# Redesigning a minibinder for ubiquitin-related modifier 1

The target is the ubiquitin-related modifier 1 homolog from Heterotrichida.

Target sequence: MIQVFVDFSGGLEDLFGRQKELQLNIEEMSLRQLVFHLKDKHLQMKPELFVTGDGLRPGIIVLVNDTDWELIGKDLYQVQGQDRISFISTLHGG

Starting binder: QNKKRAIEKLERFVDRILEIIERFDDDGDGDDDEIVDRLFRIFERRFRRYAKDFDPEESRKIKKKKRKLKKRYKEFRRKKQ

Here is the predicted structure of the unmutated complex.
Amino acid sequence: MIQVFVDFSGGLEDLFGRQKELQLNIEEMSLRQLVFHLKDKHLQMKPELFVTGDGLRPGIIVLVNDTDWELIGKDLYQVQGQDRISFISTLHGG
Amino acid sequence: QNKKRAIEKLERFVDRILEIIERFDDDGDGDDDEIVDRLFRIFERRFRRYAKDFDPEESRKIKKKKRKLKKRYKEFRRKKQ
């Protein structure tokens, strides 16, 4: 089990019950697996605004410790203990 | 050509930040300025990391985008004061 911190902004927090930050204890997994973990276990509404059939909805910015995920392997990045993963969009609360 | 791909990824990151600024510019949400500030800071840190390796011709487009982003960011900050 590893501990990670996930935060949401730009309206995504509304999809997660207005939780701006989650502290998770999870098994070792990739960012892709984390996205689907969040969808399956924490997402409360409108899943099409977070995931598509092939992964995270395009247009959402993902940062790992303030590093754009495109620079560290995107959905293949292996999440590390104490990582802070941020999801940022322009949904604005609904 | 890993450097070229890194520059292209940075160019796309700038475009994404500009889109976010444009979307937030019309709204009154106070959290928007923290998001834009954070993204701009991340861009500047990333740009400095790669700038040491840029040759002048490869870097013309990203430097132009950086100036555009900096101008729009300053306008955004002024409007939100």

All structures and outcomes here are computed predictions, untested by experiment.

## 1. K9N+D27H

K9N+D27H produces weaker predicted binding than the starting design, which remains the parent sequence. In that design, Lys9 in binder helix 1 hydrogen-bonds to the backbone of target Glu70 and rests against target Leu71, while the binder's loop residue Asp27 meets target His92. The mutant cannot be placed reliably. Asparagine may be too short to cover Leu71.

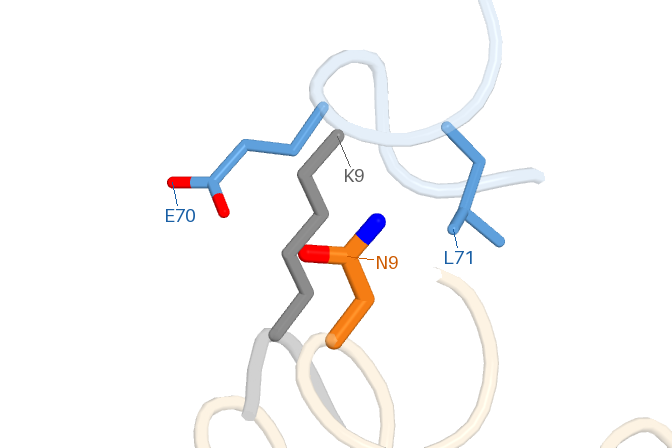
K9N beside target Glu70 and Leu71, with the old side chain gray, the new one orange and target residues blue. Dashes in these pictures mark polar contacts in a single prediction; some don't hold up in repeat predictions, and the text doesn't count them.

## 2. Q1M+F24Y

After Q1M+F24Y, predicted affinity is higher. At the binder's tip, Met1 reaches target Leu71, where glutamine had no lasting contact. In helix 1, Tyr24 keeps phenylalanine's contact with target His92, adds target Gly10 and hydrogen-bonds to the backbone of target Ser89, presumably through its hydroxyl. Binder Asp29 and Asp32 also engage His92. Both replacements carry forward.

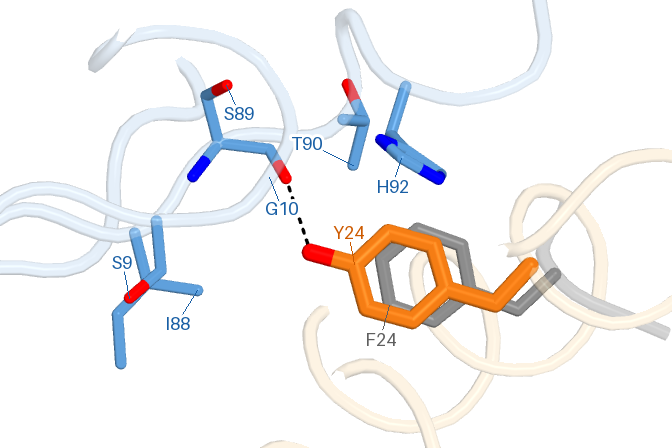
F24Y with target Gly10, Ser89, Thr90 and His92.

## 3. R16E+L39Y

The binder with R16E+L39Y is a far weaker predicted hit than the parent sequence. Binder Arg16 had formed salt bridges with target Asp68 and Glu70, which would probably repel glutamate. Leu39, in binder helix 2, lay against target Ile61, where tyrosine may be too bulky. The mutant's placement is uncertain, and it is dropped.

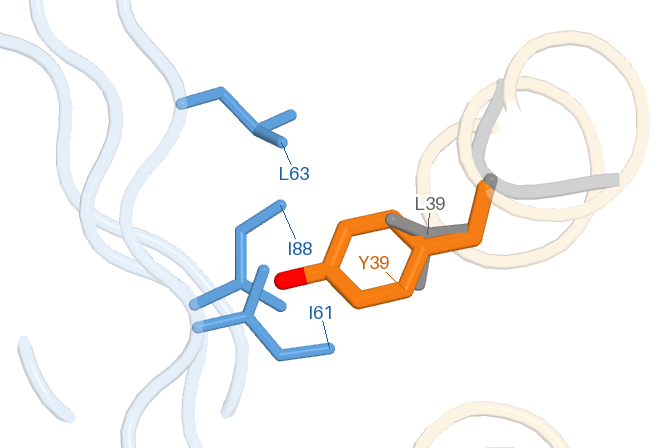
L39Y, overlaid on the parent's pose, with target Ile61, Leu63 and Ile88.

## 4. Y24K+D32Q

Y24K+D32Q weakens modelled binding and is not kept. Binder Lys24 holds none of tyrosine's contacts with target Gly10, Ser89 and His92, suggesting that a flexible chain cannot stand in for the ring. Target His92 also loses its hydrogen bond to binder position 32 and its contact with binder Asp29.

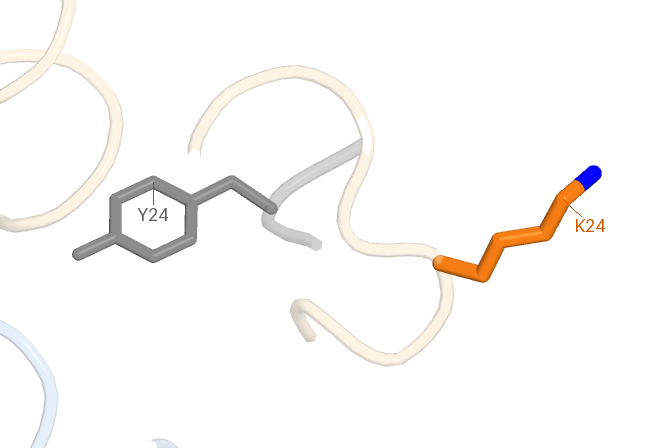
Y24K, with the old binder overlaid on the new pose and no target residue near enough to draw.

## 5. R12F+R23W+R38H

After R12F+R23W+R38H, expected affinity is far lower, so the parent sequence stands. Binder Arg12 had paired with target Glu70, binder Arg38 with target Asp7 and Asp66, and binder Arg23 had leaned on target Thr90. No dependable complex emerges, plausibly because two acidic sites lose their positive partners at once.

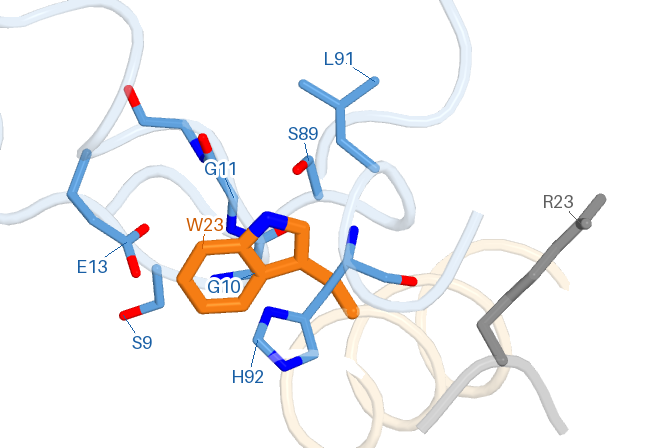
R23W, overlaid on the parent's pose, near target Gly10, Ser89, Leu91 and His92.

## 6. I20V+I42V+K80H

With I20V+I42V+K80H, the binder is a stronger predicted hit and becomes the parent sequence. Each valine is one carbon smaller than isoleucine. Binder Val20 keeps target Thr90 but leaves Ile61, and binder Val42 still meets target Leu63 and Asp66. Binder Tyr24 now reaches Thr90 too, while His80 in helix 3 has no stable target partner. These small shifts do not clearly explain the gain.

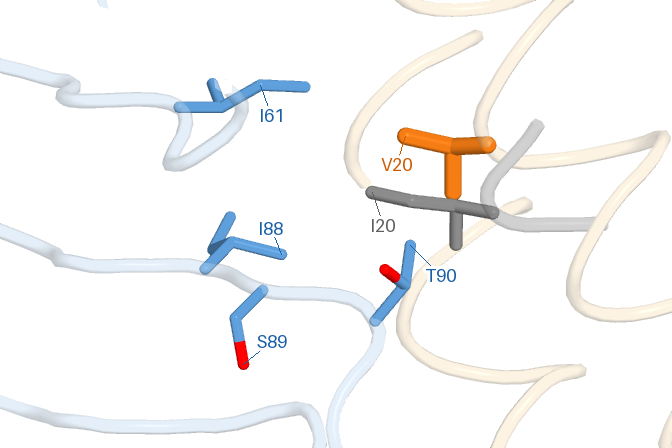
I20V with target Ile61, Ile88, Ser89 and Thr90.

## 7. K9E+R38V

K9E+R38V produces much weaker computed binding and is discarded. Valine at binder position 38 cannot reproduce arginine's salt bridges to target Asp7 and Asp66 or its hydrogen bond to target Ser86. Binder Glu9 would bring negative charge near target Glu70. Either could explain why the binder finds no convincing position.

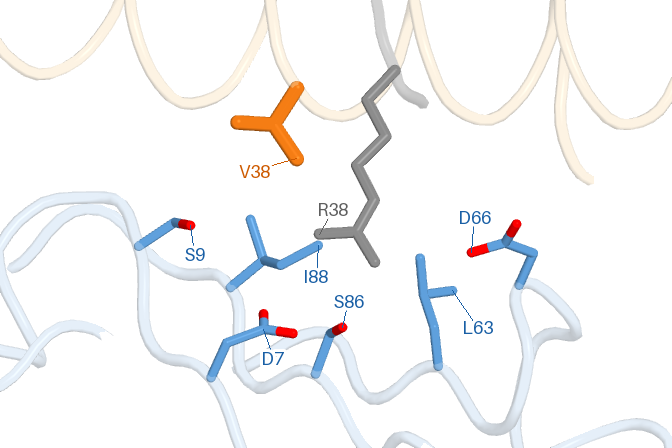
R38V with target Asp7, Leu63, Asp66 and Ser86.

## 8. L10F+R12K

After L10F+R12K, predicted affinity is far lower, and the parent sequence stays. Binder Lys12 keeps the positive charge yet loses the salt bridge to target Glu70, so arginine's reach or forked tip may matter. Binder Phe10 loses leucine's faint contact with target Leu71, and its bulk could also disturb helix 1.

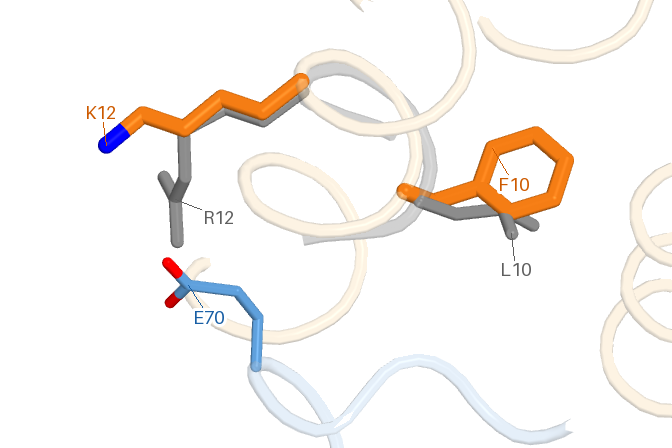
L10F+R12K with target Glu70.

## 9. K9I+R16Q

The binder carrying K9I+R16Q is predicted to be a stronger hit, and both replacements are kept. Binder Ile9 gives up a backbone hydrogen bond but stays against target Glu70 and Leu71, the latter a natural partner for a nonpolar side chain. Binder Gln16 retains target Ile61 while losing salt bridges to target Asp68 and Glu70 and a hydrogen bond to the Ile60 backbone. Binder Leu39 gains target Ile88. Better nonpolar fit may outweigh the polar losses.

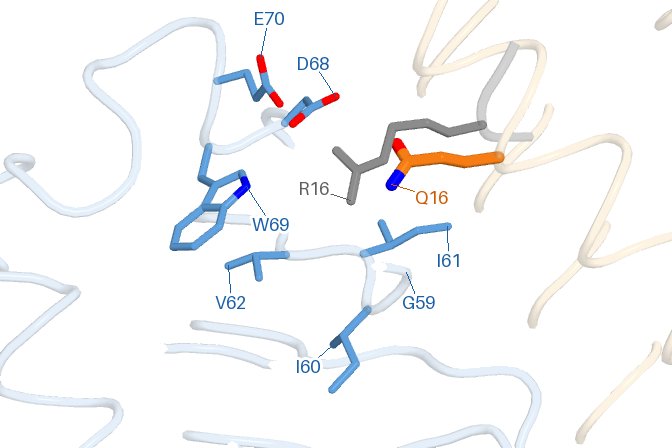
R16Q with target Ile60, Ile61, Asp68 and Glu70.

## 10. I35T+R46T

I35T+R46T yields tighter predicted binding and a new parent sequence. Both helix 2 positions loosen their hold: Thr35 only grazes target Ser9 and Ile88, and Thr46 loses target Thr67 and just brushes Leu71. The benefit may be indirect. Binder Phe13 gains target Ile61, and binder Arg23 gains hydrogen bonds to the target backbone at Gly10 and Ser89, although binder Tyr24 loses its own to Ser89.

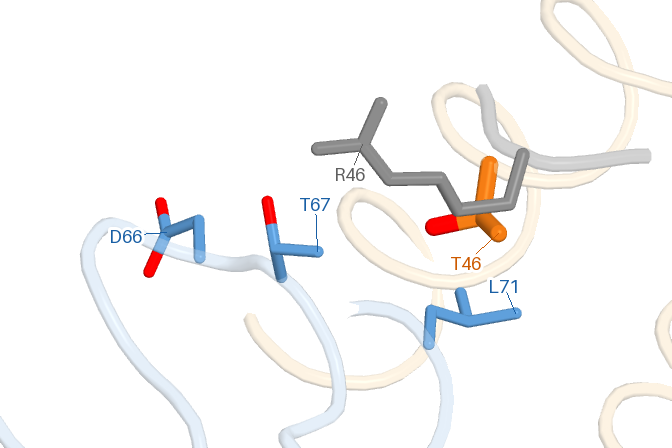
R46T with target Asp66, Thr67 and Leu71.

## 11. T35N+L39G+Y50M

After T35N+L39G+Y50M, modelled affinity is much lower, and the mutant is set aside. Binder Leu39 had covered target Ile61 and Ile88, and binder Tyr50 had rested on target Leu71. Glycine removes the leucine's nonpolar surface and tends to destabilize helices, making it a likely culprit, but there is no trustworthy pose to inspect.

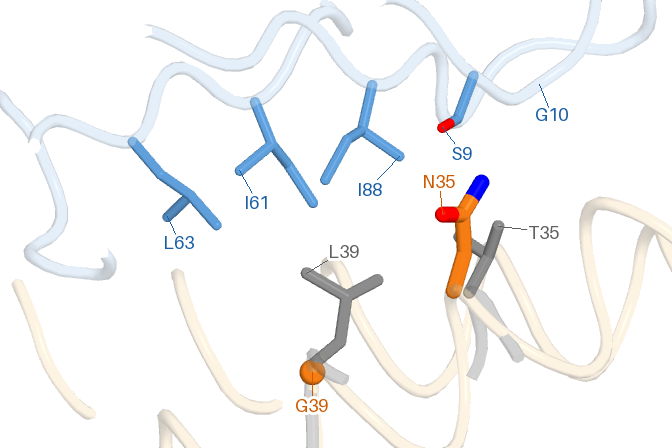
T35N+L39G, overlaid on the parent's pose, with target Ser9, Ile61, Leu63 and Ile88.

## 12. I9L+E19Q

With I9L+E19Q, the binder is a weaker predicted hit than the parent sequence, which is retained. Binder Leu9 meets target Glu70 and Leu71 as isoleucine did, and binder Gln19 skims target Thr90 as glutamate did. The contacts leave the loss unexplained.

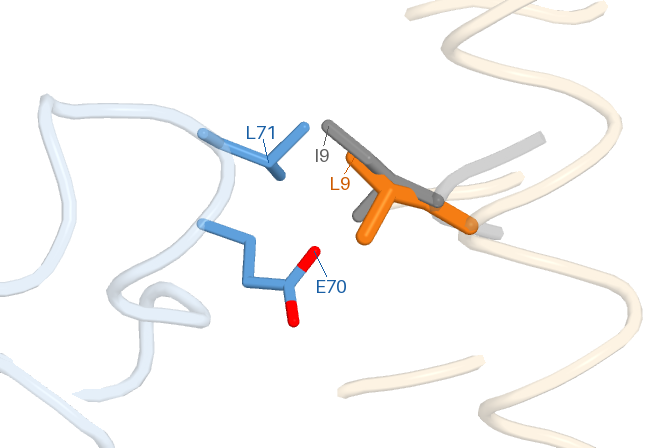
I9L with target Glu70 and Leu71.

## 13. R38L+V42I

R38L+V42I gives weaker expected binding and is not adopted. Binder Leu38 only brushes target Asp66, forfeiting arginine's bonds to target Asp7, Asp66 and Ser86. Binder Ile42 keeps valine's partners, target Leu63 and Asp66, so the missing arginine is the likelier cause.

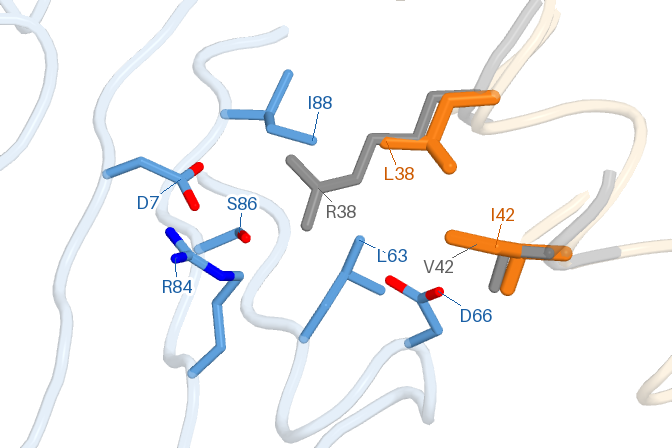
R38L+V42I with target Asp7, Leu63, Asp66 and Ser86.

## 14. Q16L+T35N+V42E

After Q16L+T35N+V42E, computed affinity is far lower, leaving the parent sequence unchanged. Binder Glu42 would press a negative charge against the target's nonpolar Leu63 and acidic Asp66, probably a poor match for both. With no reliable pose, the binder's Leu16 and Asn35 remain suspects too.

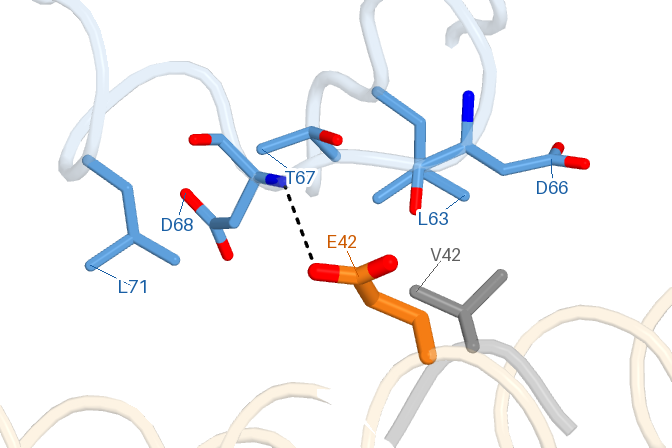
V42E with target Leu63, Asp66 and Asp68.

## 15. M1R+F13L+R23Q

The M1R+F13L+R23Q binder is predicted to be a far weaker hit and is dropped. Binder Arg1 loses target Leu71. Binder Leu13 scarcely reaches target Ile61, whereas the larger phenylalanine covered both Ile61 and Leu63. Binder Gln23 trades hydrogen bonds to the target backbone at Gly10, Ser89 and Leu91 for a bond at His92. Any of these losses could contribute.

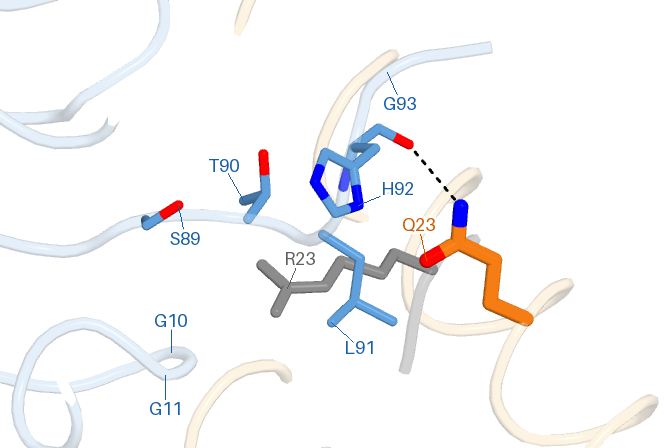
R23Q with target Gly10, Ser89, Leu91 and His92.

## 16. V20P+Y24E

V20P+Y24E produces much weaker predicted binding and goes no further. Binder Pro20 still touches target Thr90, but proline lacks the backbone hydrogen a helix needs and may distort helix 1. Binder Glu24 loses target Gly10, and neighboring Arg23 loses its hydrogen bonds to target Gly10 and Ser89.

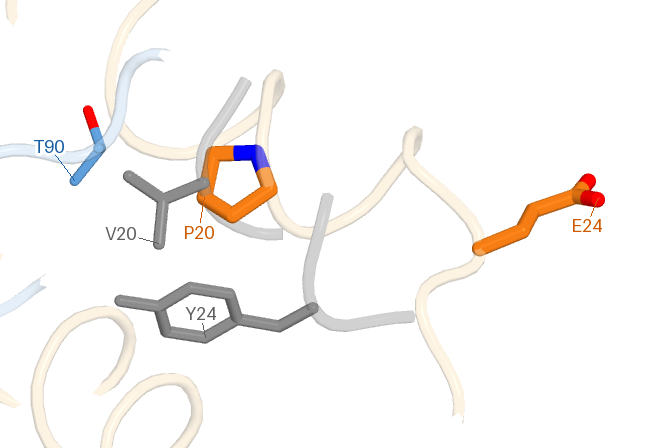
V20P+Y24E near target Thr90, with the old binder overlaid on the new pose.

## 17. N2S+R23N+Y50R

After N2S+R23N+Y50R, predicted affinity is higher, and all three join the parent sequence. Binder Asn23 leaves arginine's partners to sit against target Thr90 and hydrogen-bond to its backbone. Binder Tyr24 regains its bond to target Ser89, perhaps given room by the shorter neighbor, and binder Thr35 settles onto target Ile88. The binder's Ser2 has no lasting contact, and its Arg50 only grazes target Leu71.

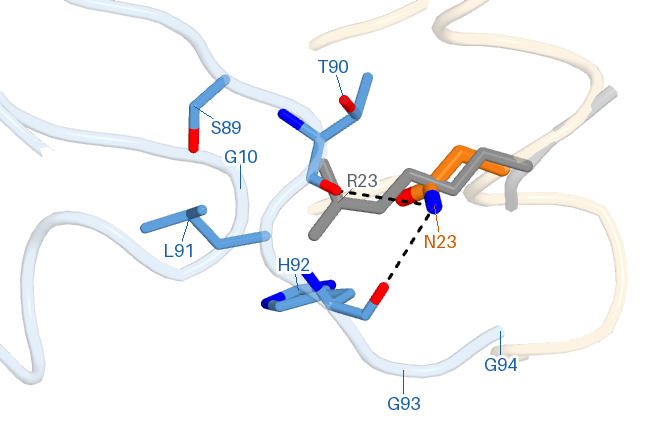
R23N with target Gly10, Ser89, Thr90 and His92.

## 18. F47Y+E57A

The binder with F47Y+E57A is predicted to be comparable to the parent sequence, which stays. Neither position 47 in helix 2 nor position 57 in helix 3 engages the target consistently, before or after, which fits the neutral result.

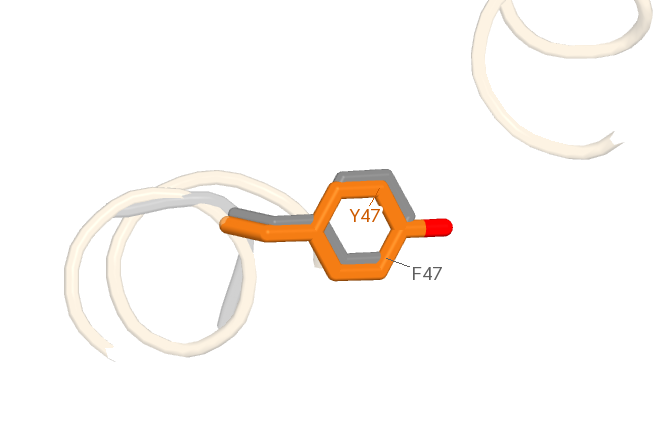
F47Y, with no target residue near enough to draw.

## 19. R12Q+E19G+V20P

R12Q+E19G+V20P results in far weaker modelled binding and is not kept. Neutral binder Gln12 loses the salt bridge to target Glu70. Adjacent glycine and proline probably unsettle helix 1: Pro20 still meets target Thr90, but binder Asn23 lets go of it, and binder Tyr24 loses a hydrogen bond to the target's Gly10 backbone.

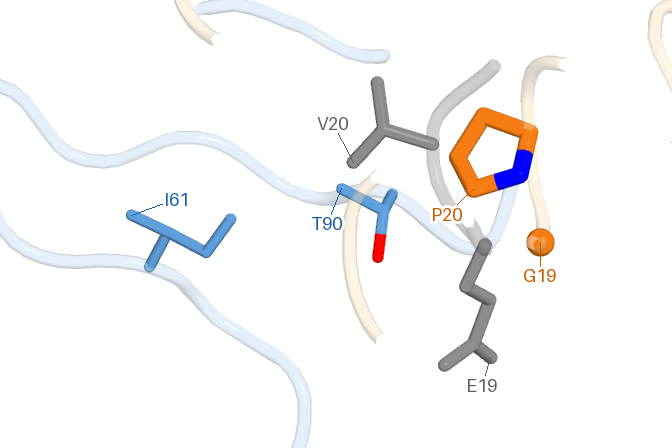
E19G+V20P with target Ile61 and Thr90.

## The final design and what this target wants

Mutant 17 is the best overall, with far better predicted binding than the start. It carries Q1M+N2S+K9I+R16Q+I20V+R23N+F24Y+I35T+I42V+R46T+Y50R+K80H.

Final binder: MSKKRAIEILERFVDQILEVIENYDDDGDGDDDETVDRLFRVFERTFRRRAKDFDPEESRKIKKKKRKLKKRYKEFRRKHQ

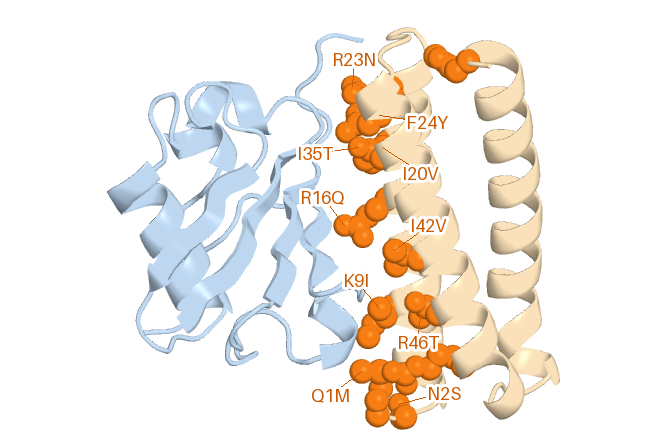
The final complex, with the target pale blue, the binder pale orange and side chains that differ from the start as orange spheres.

Replacements always came in groups, so preferences at single positions are inferences. The predictions favor a nonpolar center, with binder Phe13, Leu39 and Val42 covering the target's Ile61, Leu63 and Ile88 patch, flanked by the binder's uncharged Gln16 and Thr35. Binder Met1 and Ile9 supply nonpolar cover for target Leu71.

Around that center, they favor arginine at binder position 12 for target Glu70, and at 38 for target Asp7, Asp66 and Ser86. The target backbone at Gly10, Ser89 and Thr90 suits hydrogen-bonding side chains such as binder Asn23 and aromatic Tyr24, with a compact Val20 alongside. Binder aspartates complete the edge: Asp31 pairs with target Lys20, and Asp27 and Asp32 bond to target His92.

The predictions disfavor designs that replace binder Arg12 or Arg38, put glutamate at 9, 16, 24 or 42, remove the rings at 13 or 24, swap Leu39 for something much larger or smaller, or introduce proline or glycine into the contacting helices.